Changing a nanobody one step at a time against corrinoid adenosyltransferase

The target is corrinoid adenosyltransferase, and its sequence is: MKRTGLICINTGNGKGKTTAAIGTAIRAAGQGLKVLILQFMKGQKDVGELNALSKTDLPITIRQYGRKGFIRNKADRTIDCELARAGLKDFGEAVASGRFDLIILDEINMAIDFDLLLLDDVMAAIEQKTPELHLILTGRNARKELIEIADLVTEMKEIKHPYRKGIMAQKGIEF

The binder is a nanobody, and its starting sequence is: DVQLVESGGGLVQPGGSLRLSCAASESNFRFYIMAWYRQGPGEQRELVAVITQIGTGVYADSVKGRFTISRDNAKNMVYLLMSNLRPEDTAVYYCNRLWSGPWGQGTQVTVSS

The predicted pose of the binder on its target:
């Protein structure tokens, strides 16, 4: 029986959006599914999941198409936009190839929110997905148009955060 | 810690060419976007070019058409081929992942006017 591919969104201001998607990638890989993770706005040096996955043989591929942080000048913005567009092109080629069972578009909601990608271009790319392909989109401020086409939407709400007590980001938890 | 060692800089006449190299020691090199930055005298460090894990190069407007970034994942190397160099390209060039520091020593490129 052919599976029904889901469009899933992890959004909201709380923690867990990316880590929940990574947990799903591990679960999918454990069931023999091939996973691609395309990370927008996350070119950080010390990314725990990259460190872990470099040491395993799980069928999970990760590619980065951006960096964390604020775009400060026109030259940096141009490169960040072109990187994001290259990531969307990679997504389209990955869909057409049929090589993956789950594709995670990590932080794509923020890439749209920061105008690195046009919503219409993202919607058009998603429209090309096969019925069997699972998609997970992550990031705060998910657009209503994406929510409407999704099958599963989870909002991570911040209830309490250690920052309010002056505790800085902790290695292994926040990054 | 990971070391990124830049080399290949030097003194060159305007219109000339240089090829910069960056040797990375990190075992997961192939998972990262790699970048070249430069810092001219009295200026902020600026991003010059980036290359994705699958070899797609993206360039600052100031160097498009003159610079080509490439990588060899088997050798953990990143390269920057610089053509038609101008005096304004004079800078220390740094290789890194697509984020700030820590930085290596860099390699000096001087384009004489």
């Amino acid at each position: 029986m052919k599976r029904t591919g889901l469009i899933c969104i992890n959004t909201g201001n709380g923690k867990g959006k990316t880590t929940a998607a990574i947990g799903t990638a591990i679960r999918a890989a454990g069931q023999g599914l091939k996973v691609l993770i395309l990370q927008f706005m996350k070119g950080q040096k010390d990314v725990g999941e990259l460190n872990a996955l470099s040491k395993t043989d799980l069928p999970i591929t990760i590619r980065q198409y951006g960096r964390k942080g604020f775009i400060r000048n026109k030259a940096d913005r141009t490169i960040d936009c072109e990187l994001a567009r290259a990531g969307l092109k990679d997504f389209g080629e990955a869909v057409a190839s049929g090589r993956f069972d789950l594709i995670i578009l990590d932080e794509i909601n923020m890439a749209i929110d920061f105008d690195l990608l046009l919503l219409d271009d993202v919607m058009a790319a998603i429209e090309q997905k096969t019925p069997e392909l699972h998609l997970i989109l992550t990031g705060r401020n998910a657009r209503k148009e994406l929510i409407e086409i999704a099958d599963l939407v989870t909002e991570m709400k911040e209830i309490k955060h250690p920052y309010r007590k002056g505790i800085m980001a902790q290695k292994g938890i926040e990054f | 810690d990971v070391q990124l060692v830049e080399s290949g800089g030097g003194l060159v006449q305007p219109g000339g060419s240089l090829r910069l190299s960056c040797a990375a020691s990190e075992s997961n090199f192939r998972f990262y976007i790699m970048a070249w930055y430069r810092q001219g005298p009295g200026e902020q460090r600026e991003l010059v070019a980036v290359i994705t894990q699958i070899g797609t190069g993206v360039y600052a407007d100031s160097v498009k058409g003159r610079f080509t970034i490439s990588r060899d994942n088997a050798k953990n190397m990143v390269y920057l081929l610089m053509s038609n160099l101008r005096p304004e390209d004079t800078a220390v060039y740094y290789c890194n992942r697509l984020w700030s520091g820590p930085w290596g020593q860099g390699t000096q490129v001087t384009v004489s006017s």

Residues are numbered sequentially along each chain as shown. Every structure and every outcome below was computed by a model that scores predicted interfaces; nothing was measured.

The first step made four replacements in the nanobody at once: V50M, V58L and Y59L in CDR2, and R97W in CDR3. The combination scored below the starting design, which therefore remained the incumbent. Before the change, Val50 lay against the target's Ile79 and Leu83, and Val58 covered those two residues plus Glu82. Met50 kept both of its neighbors, but Leu58 was left with Glu82 alone, and Leu59 lost even the slight contact Tyr59 had made with Ile79. Trp97 did gain a contact with the target's Lys45. The whole binding pose also shifted, and the binder's Asn28 lost its hydrogen bond to the target's Asn51. A likely reason for the loss is that the larger side chains disturbed a fit that the smaller valines had allowed, though the four changes cannot be separated.

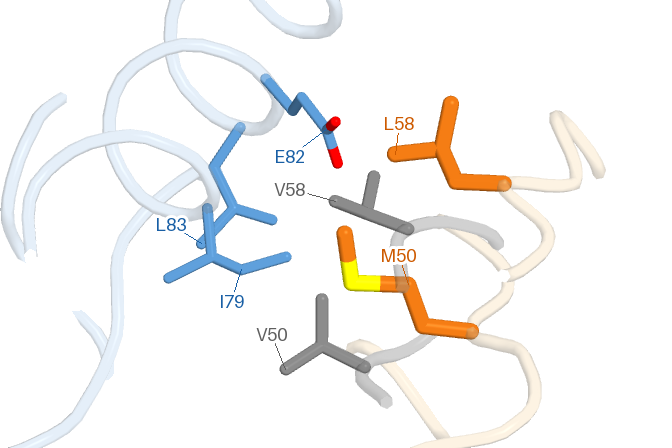
V50M and V58L beside the target's Ile79, Glu82 and Leu83, with the old side chains in gray, the new ones in orange and the target's residues in blue. Throughout, dashed lines are the polar contacts of just the one model drawn; the text counts only contacts that most of the models share.

The next step was a single replacement in CDR2, I54G. Predicted binding was far weaker, and the incumbent stayed. Ile54 had rested against the target's Arg63. Glycine has no side chain to put there, and the model could no longer place the binder with confidence, so there are no new contacts to compare. The inference is that the nonpolar bulk of Ile54 helped to hold this edge of the interface.

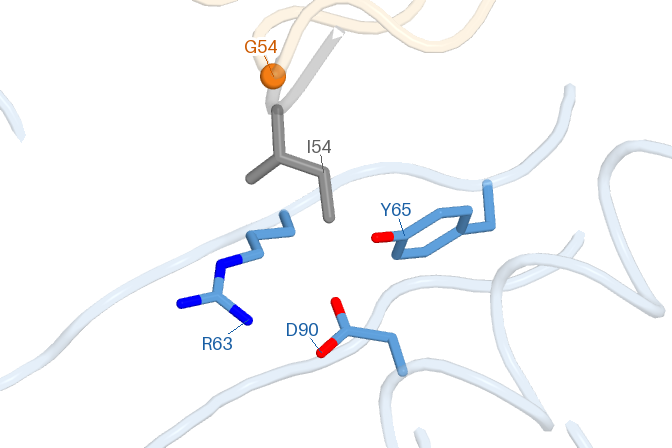
I54G in CDR2, near the target's Arg63, Tyr65 and Asp90.

The third step turned to CDR1 with F31M. It scored level with the incumbent, which was kept. Phe31 had lain against the target's Leu50 and Ser54, and Met31 held on to Ser54 only. Other contacts thinned as well: the binder's Asn28 lost its hydrogen bond to the target's Asn51, Tyr32 moved off Leu50, and Val50 moved off Ile79. Those losses would suggest a weaker design, yet none was predicted, and the contacts do not explain why. Methionine is also large and nonpolar, which may be part of the answer.

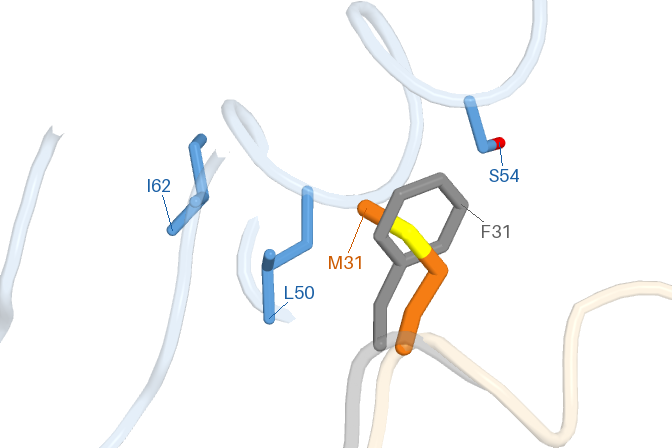
F31M in CDR1, near the target's Leu50, Ser54 and Ile62.

Then came W99D in CDR3, which exchanged a large aromatic side chain for a small, negatively charged one. It far outperformed the incumbent in silico and took its place. Trp99 had been in contact with the target's Gln44 and Lys45. Asp99 made only slight contact with Lys45 and Arg67, and three contacts elsewhere disappeared: Asn28 with Asn51, Tyr32 with Leu50, and Gln53 with the side chain of Gln64. The gain therefore did not come from more contacts. A reasonable inference is that a negative charge suits a patch where the target presents the positive charges of Lys45 and Arg67.

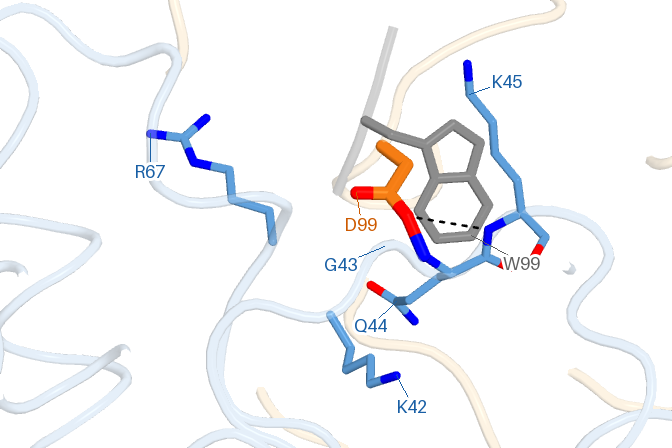
W99D in CDR3, near the target's Lys42, Gly43, Gln44, Lys45 and Arg67.

With Asp99 in place, the next step tried V50I in CDR2. This replacement underperformed, and the incumbent was retained. In the new incumbent, Val50 rested on the target's Leu83. Ile50 left Leu83 and only grazed Ile79, while the binder's Gln53 lost its hydrogen bond to the backbone of the target's Gln64. There were gains too: Ile54 reached Asp90, and the side chain of Asp99 hydrogen-bonded to the backbone of Lys68. They did not make up the difference in the prediction. The extra carbon of isoleucine was probably more than this spot could easily take.

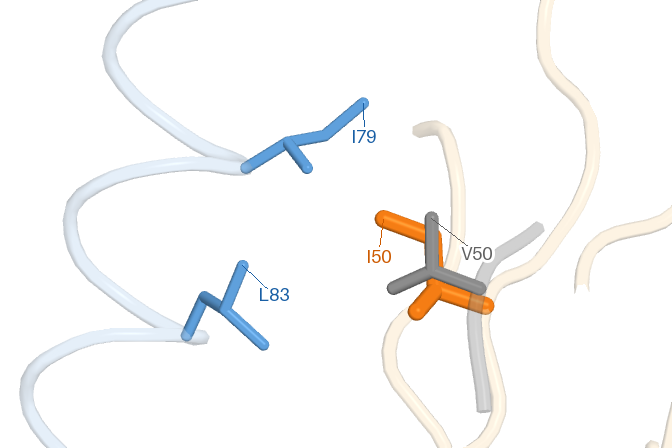
V50I in CDR2, near the target's Ile79 and Leu83.

The following step was Y32F in CDR1, which removes a hydroxyl group and keeps the aromatic ring. The two designs scored about the same, so the incumbent was not replaced. Tyr32 had lain against the target's Gln44, and Phe32 made only light contact with it. In this design Tyr32 made no hydrogen bond to the target, which fits the small cost of losing its hydroxyl.

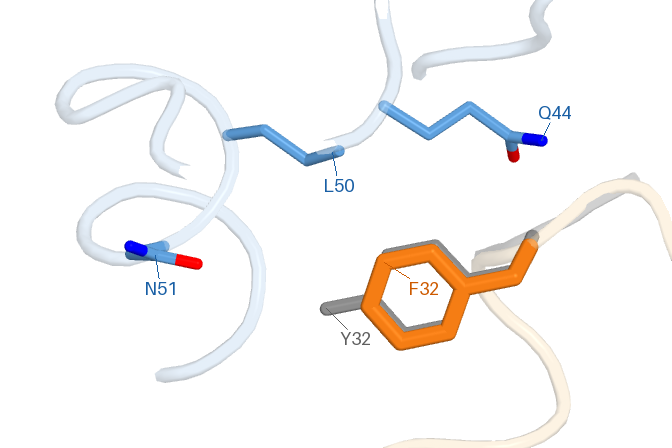
Y32F in CDR1, near the target's Gln44, Leu50 and Asn51.

Four replacements were then made together: I33L in CDR1, V50A and Y59D in CDR2, and D99N in CDR3. The result was a predicted loss, and the incumbent stood. Ile33 had touched the target's Gln44, Gln64 and Tyr65, and its backbone had hydrogen-bonded to Gln44. Leu33 touched Gln64 and Gly66 and lost that bond. Ala50 gave up Leu83 for a faint contact with Ile79. Asn99 looked well placed, lying against Arg67 and hydrogen-bonding to the backbone of Lys68. Asp59, however, sat close to the target's Glu82, and two negative charges repel each other. That may have contributed to the loss, but the step does not show how much each replacement cost.

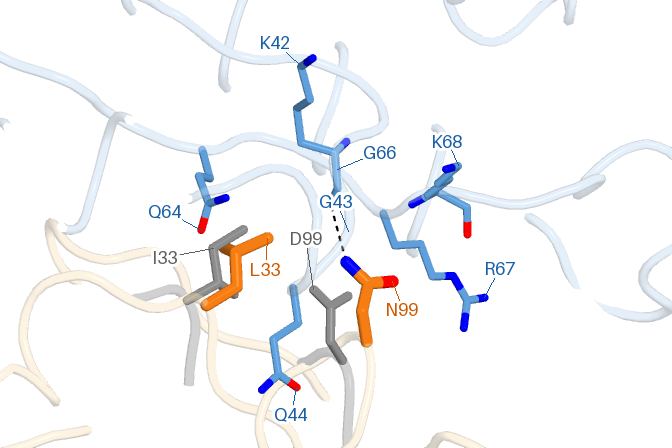
I33L and D99N, near the target's Lys42, Gly43, Gln44, Gln64, Gly66, Arg67 and Lys68.

Position 33 was next examined alone, with I33Y. Predicted binding dropped sharply, and the incumbent was kept. Ile33 had its contacts with Gln44, Gln64 and Tyr65 and its backbone hydrogen bond to Gln44. With Tyr33, the model found no placement it could trust, so nothing can be said about which contacts survived. Tyrosine is much larger than isoleucine, and the likely inference is that the space here is too limited for it.

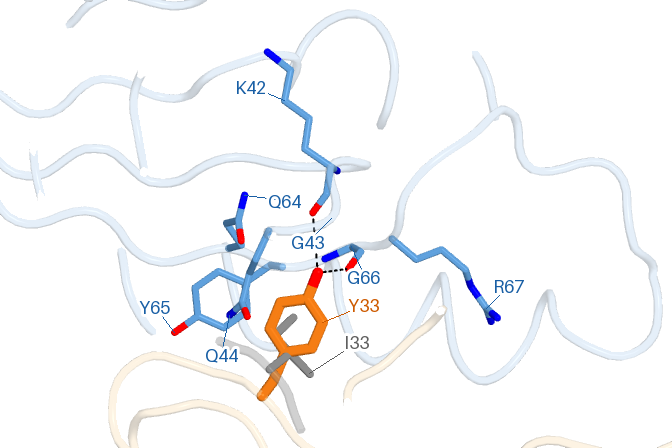
I33Y in CDR1, near the target's Lys42, Gly43, Gln44, Gln64, Tyr65, Gly66 and Arg67.

The next replacement was Y59I in CDR2. It scored below the incumbent, which remained in place. Tyr59 had made only marginal contact with the target's Ile79 and Glu82, and Ile59 kept a trace of the first. The clearer losses were at neighboring positions: the backbone of Ile33 no longer hydrogen-bonded to Gln44, and Val58 moved away from Leu83. Tyr59 may therefore matter more for supporting the binder's own loops than for touching the target, although the contacts only hint at this.

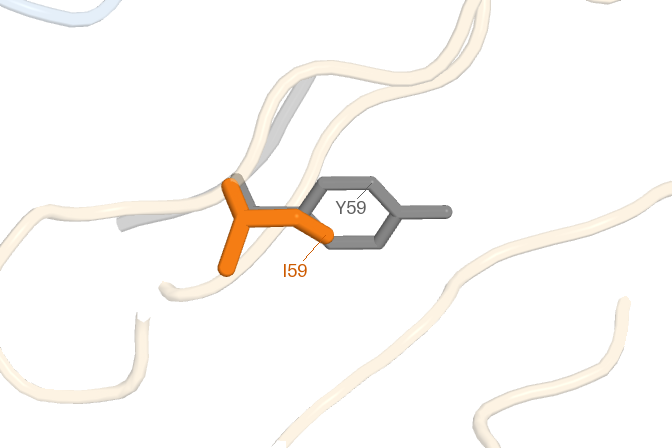
Y59I in CDR2, where no target residue is close enough to be drawn.

Another step combined four replacements: R30G and I33A in CDR1, I54G in CDR2, and D99W in CDR3. The combination ranked far below the incumbent, which was carried forward unchanged. Arg30 had only skimmed the target's Ser54, while Ile33 and Ile54 had made the contacts already described. Asp99 had sat near Lys45 and Arg67. None of the four new residues could be placed with confidence. Three of the changes removed side-chain bulk and the fourth removed a negative charge near basic residues, so a loss is unsurprising, but it cannot be divided among them.

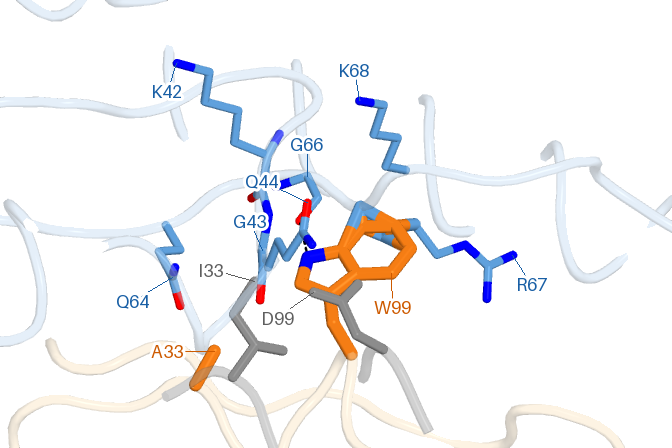
D99W and I33A, near the target's Lys42, Gly43, Gln44, Gln64, Gly66, Arg67 and Lys68.

I33F then put a different aromatic ring at position 33. It too fell far short of the incumbent in the prediction, and the incumbent held. The contacts at stake were again those with Gln44, Gln64 and Tyr65, and again the model offered no reliable placement to replace them. Phenylalanine lacks tyrosine's hydroxyl, so that group alone cannot account for both failures. The size of the ring is the more probable cause.

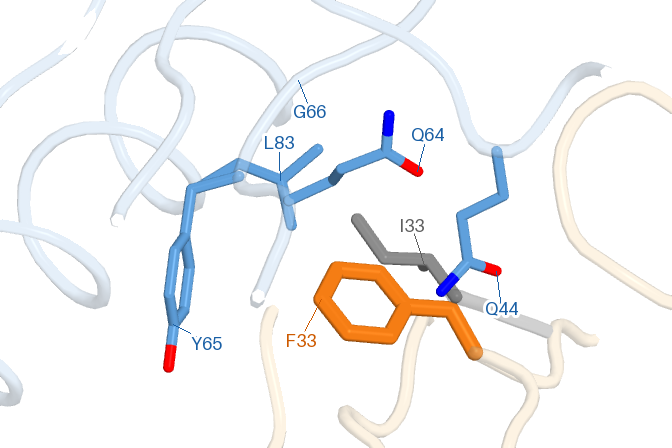
I33F in CDR1, near the target's Gln44, Gln64, Tyr65, Gly66 and Leu83.

The next step shortened a polar side chain in CDR2, with Q53S. Predicted binding was stronger, and this design became the incumbent. On paper the replacement gave something up: Gln53 had lain against the target's Arg63 and its side chain had hydrogen-bonded to the backbone of Gln64, whereas Ser53 just reached Arg63. In return, contacts appeared elsewhere. Asn28 hydrogen-bonded to Asn51, Tyr32 rested on Leu50, and Ile33 reached Leu83. Perhaps the smaller side chain let the rest of the binder settle better, but that is an inference from the new contacts.

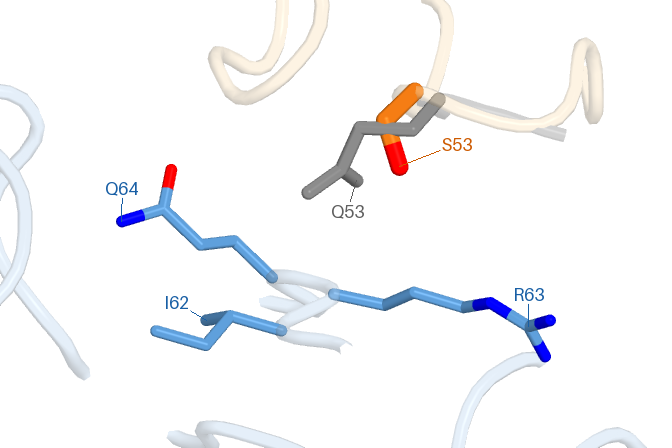
Q53S in CDR2, near the target's Ile62, Arg63 and Gln64.

S100G, in CDR3, followed. It made no real difference to the score, and the incumbent stayed. Neither Ser100 nor Gly100 had a lasting contact with the target, which is consistent with the flat result.

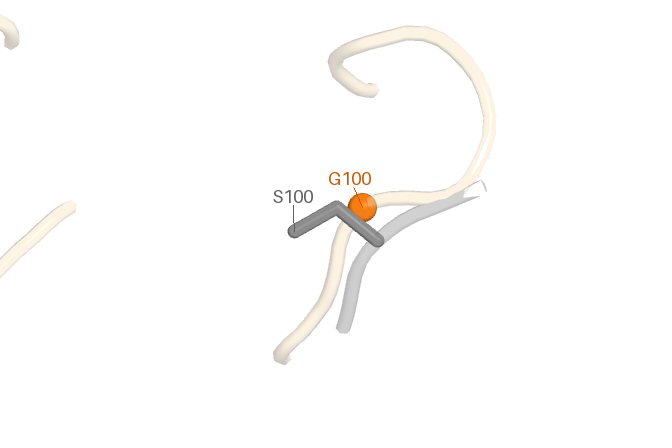
S100G in CDR3, where no target residue is close enough to be drawn.

G101E, one position further along CDR3, added a long, negatively charged side chain. It also came out level with the incumbent, which was not replaced. Neither Gly101 nor Glu101 held a contact with the target, so the new charge had no visible partner.

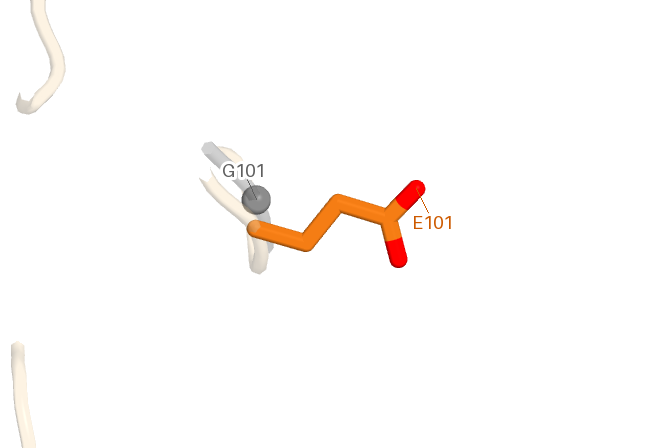
G101E in CDR3, where no target residue is close enough to be drawn.

The next step made four replacements: I33Q and M34W in CDR1, V58A in CDR2, and G101E once more in CDR3. Together they scored above the incumbent and became the new one. Gln33 stayed against the target's Gln64 and Tyr65, and its side chain gained a hydrogen bond to the backbone of Gly66, while the contacts of Ile33 with Gln44 and Leu83 were lost. Ala58 kept all three of Val58's neighbors, Ile79, Glu82 and Leu83. Trp34, like Met34, did not touch the target. The backbone of residue 101 now hydrogen-bonded to Gln44, a bond that does not involve the glutamate side chain. Tyr32 also reached Val47 and hydrogen-bonded to Asn51. A polar side chain that can hydrogen-bond seems to suit position 33, but the gain belongs to the set, since only G101E had been tried alone, with no effect.

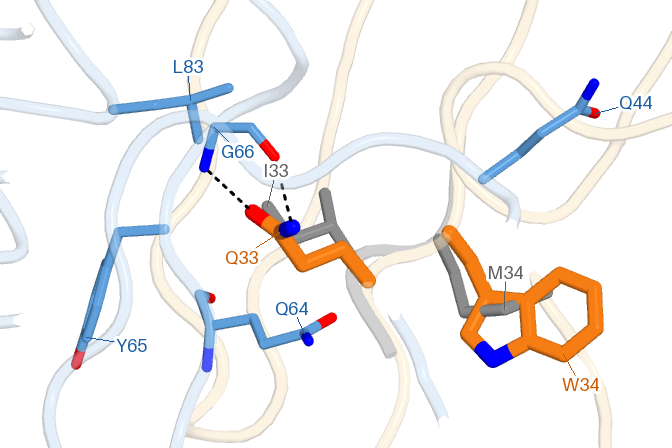
I33Q and M34W in CDR1, near the target's Gln44, Gln64, Tyr65, Gly66 and Leu83.

The last step was L98A in CDR3. It caused a large predicted loss, and the incumbent was kept. Leu98 had covered the target's Gly66 and Arg67; Ala98 lost both and touched Gln44 instead. Tyr32 also left Val47, and the backbone bond from Glu101 to Gln44 was broken. New contacts from Asn28 to Ser54 and from Leu47 to Arg67 did not compensate. Alanine probably offers too little nonpolar surface to do leucine's work here.

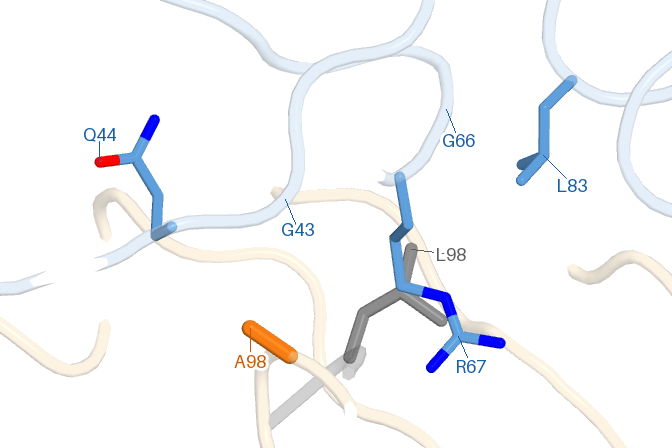
L98A in CDR3, near the target's Gly43, Gln44, Gly66, Arg67 and Leu83.

The best design overall was therefore the one that combined W99D, Q53S, I33Q, M34W, V58A and G101E, and it scored far above the starting nanobody. Its sequence is: DVQLVESGGGLVQPGGSLRLSCAASESNFRFYQWAWYRQGPGEQRELVAVITSIGTGAYADSVKGRFTISRDNAKNMVYLLMSNLRPEDTAVYYCNRLDSEPWGQGTQVTVSS

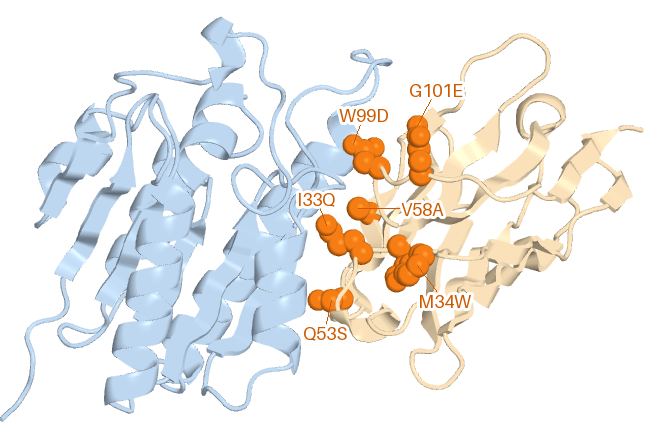
The whole final complex, with the target in pale blue, the binder in pale orange and the side chains that differ from the start shown as orange spheres.

What the predictions favor for this target is a nonpolar core with well-chosen polar contacts around it. Leucine at binder position 98 and isoleucine at 54 carried much of the interface: cutting either one back, to alanine and glycine respectively, was very costly. At position 50, valine is the safest choice, since isoleucine alone was worse, and methionine and alanine appeared only in combinations that lost. Tyrosine is worth keeping at 59, where isoleucine alone was worse; leucine and aspartate there also belonged to losing sets.

Near the target's Lys45 and Arg67, position 99 favored a small, negatively charged aspartate over tryptophan. Asparagine there remains unresolved, because it was tried only alongside other changes. At 53, serine was preferred to glutamine, a reminder that losing a hydrogen bond can still go with a better score. Position 33 should not be given a large aromatic ring. Glutamine looks promising there, but it was never tested by itself, and the same doubt applies to Trp34 and Ala58.

Some positions appeared tolerant when tested: methionine at 31, phenylalanine at 32, glycine at 100 and glutamate at 101 each left the score about level. The first two were tried in earlier designs, though, and Tyr32 later gained a hydrogen bond to Asn51, so its hydroxyl may matter more in the final one. The final model also shows Lys64 in a salt bridge with the target's Glu82, and Asp61 hydrogen-bonded to Thr78. Neither was varied, so keeping them is a cautious choice, not a tested lesson. Negative charge close to Glu82 is best avoided on simple electrostatic grounds, although the one design that placed it there changed three other residues too.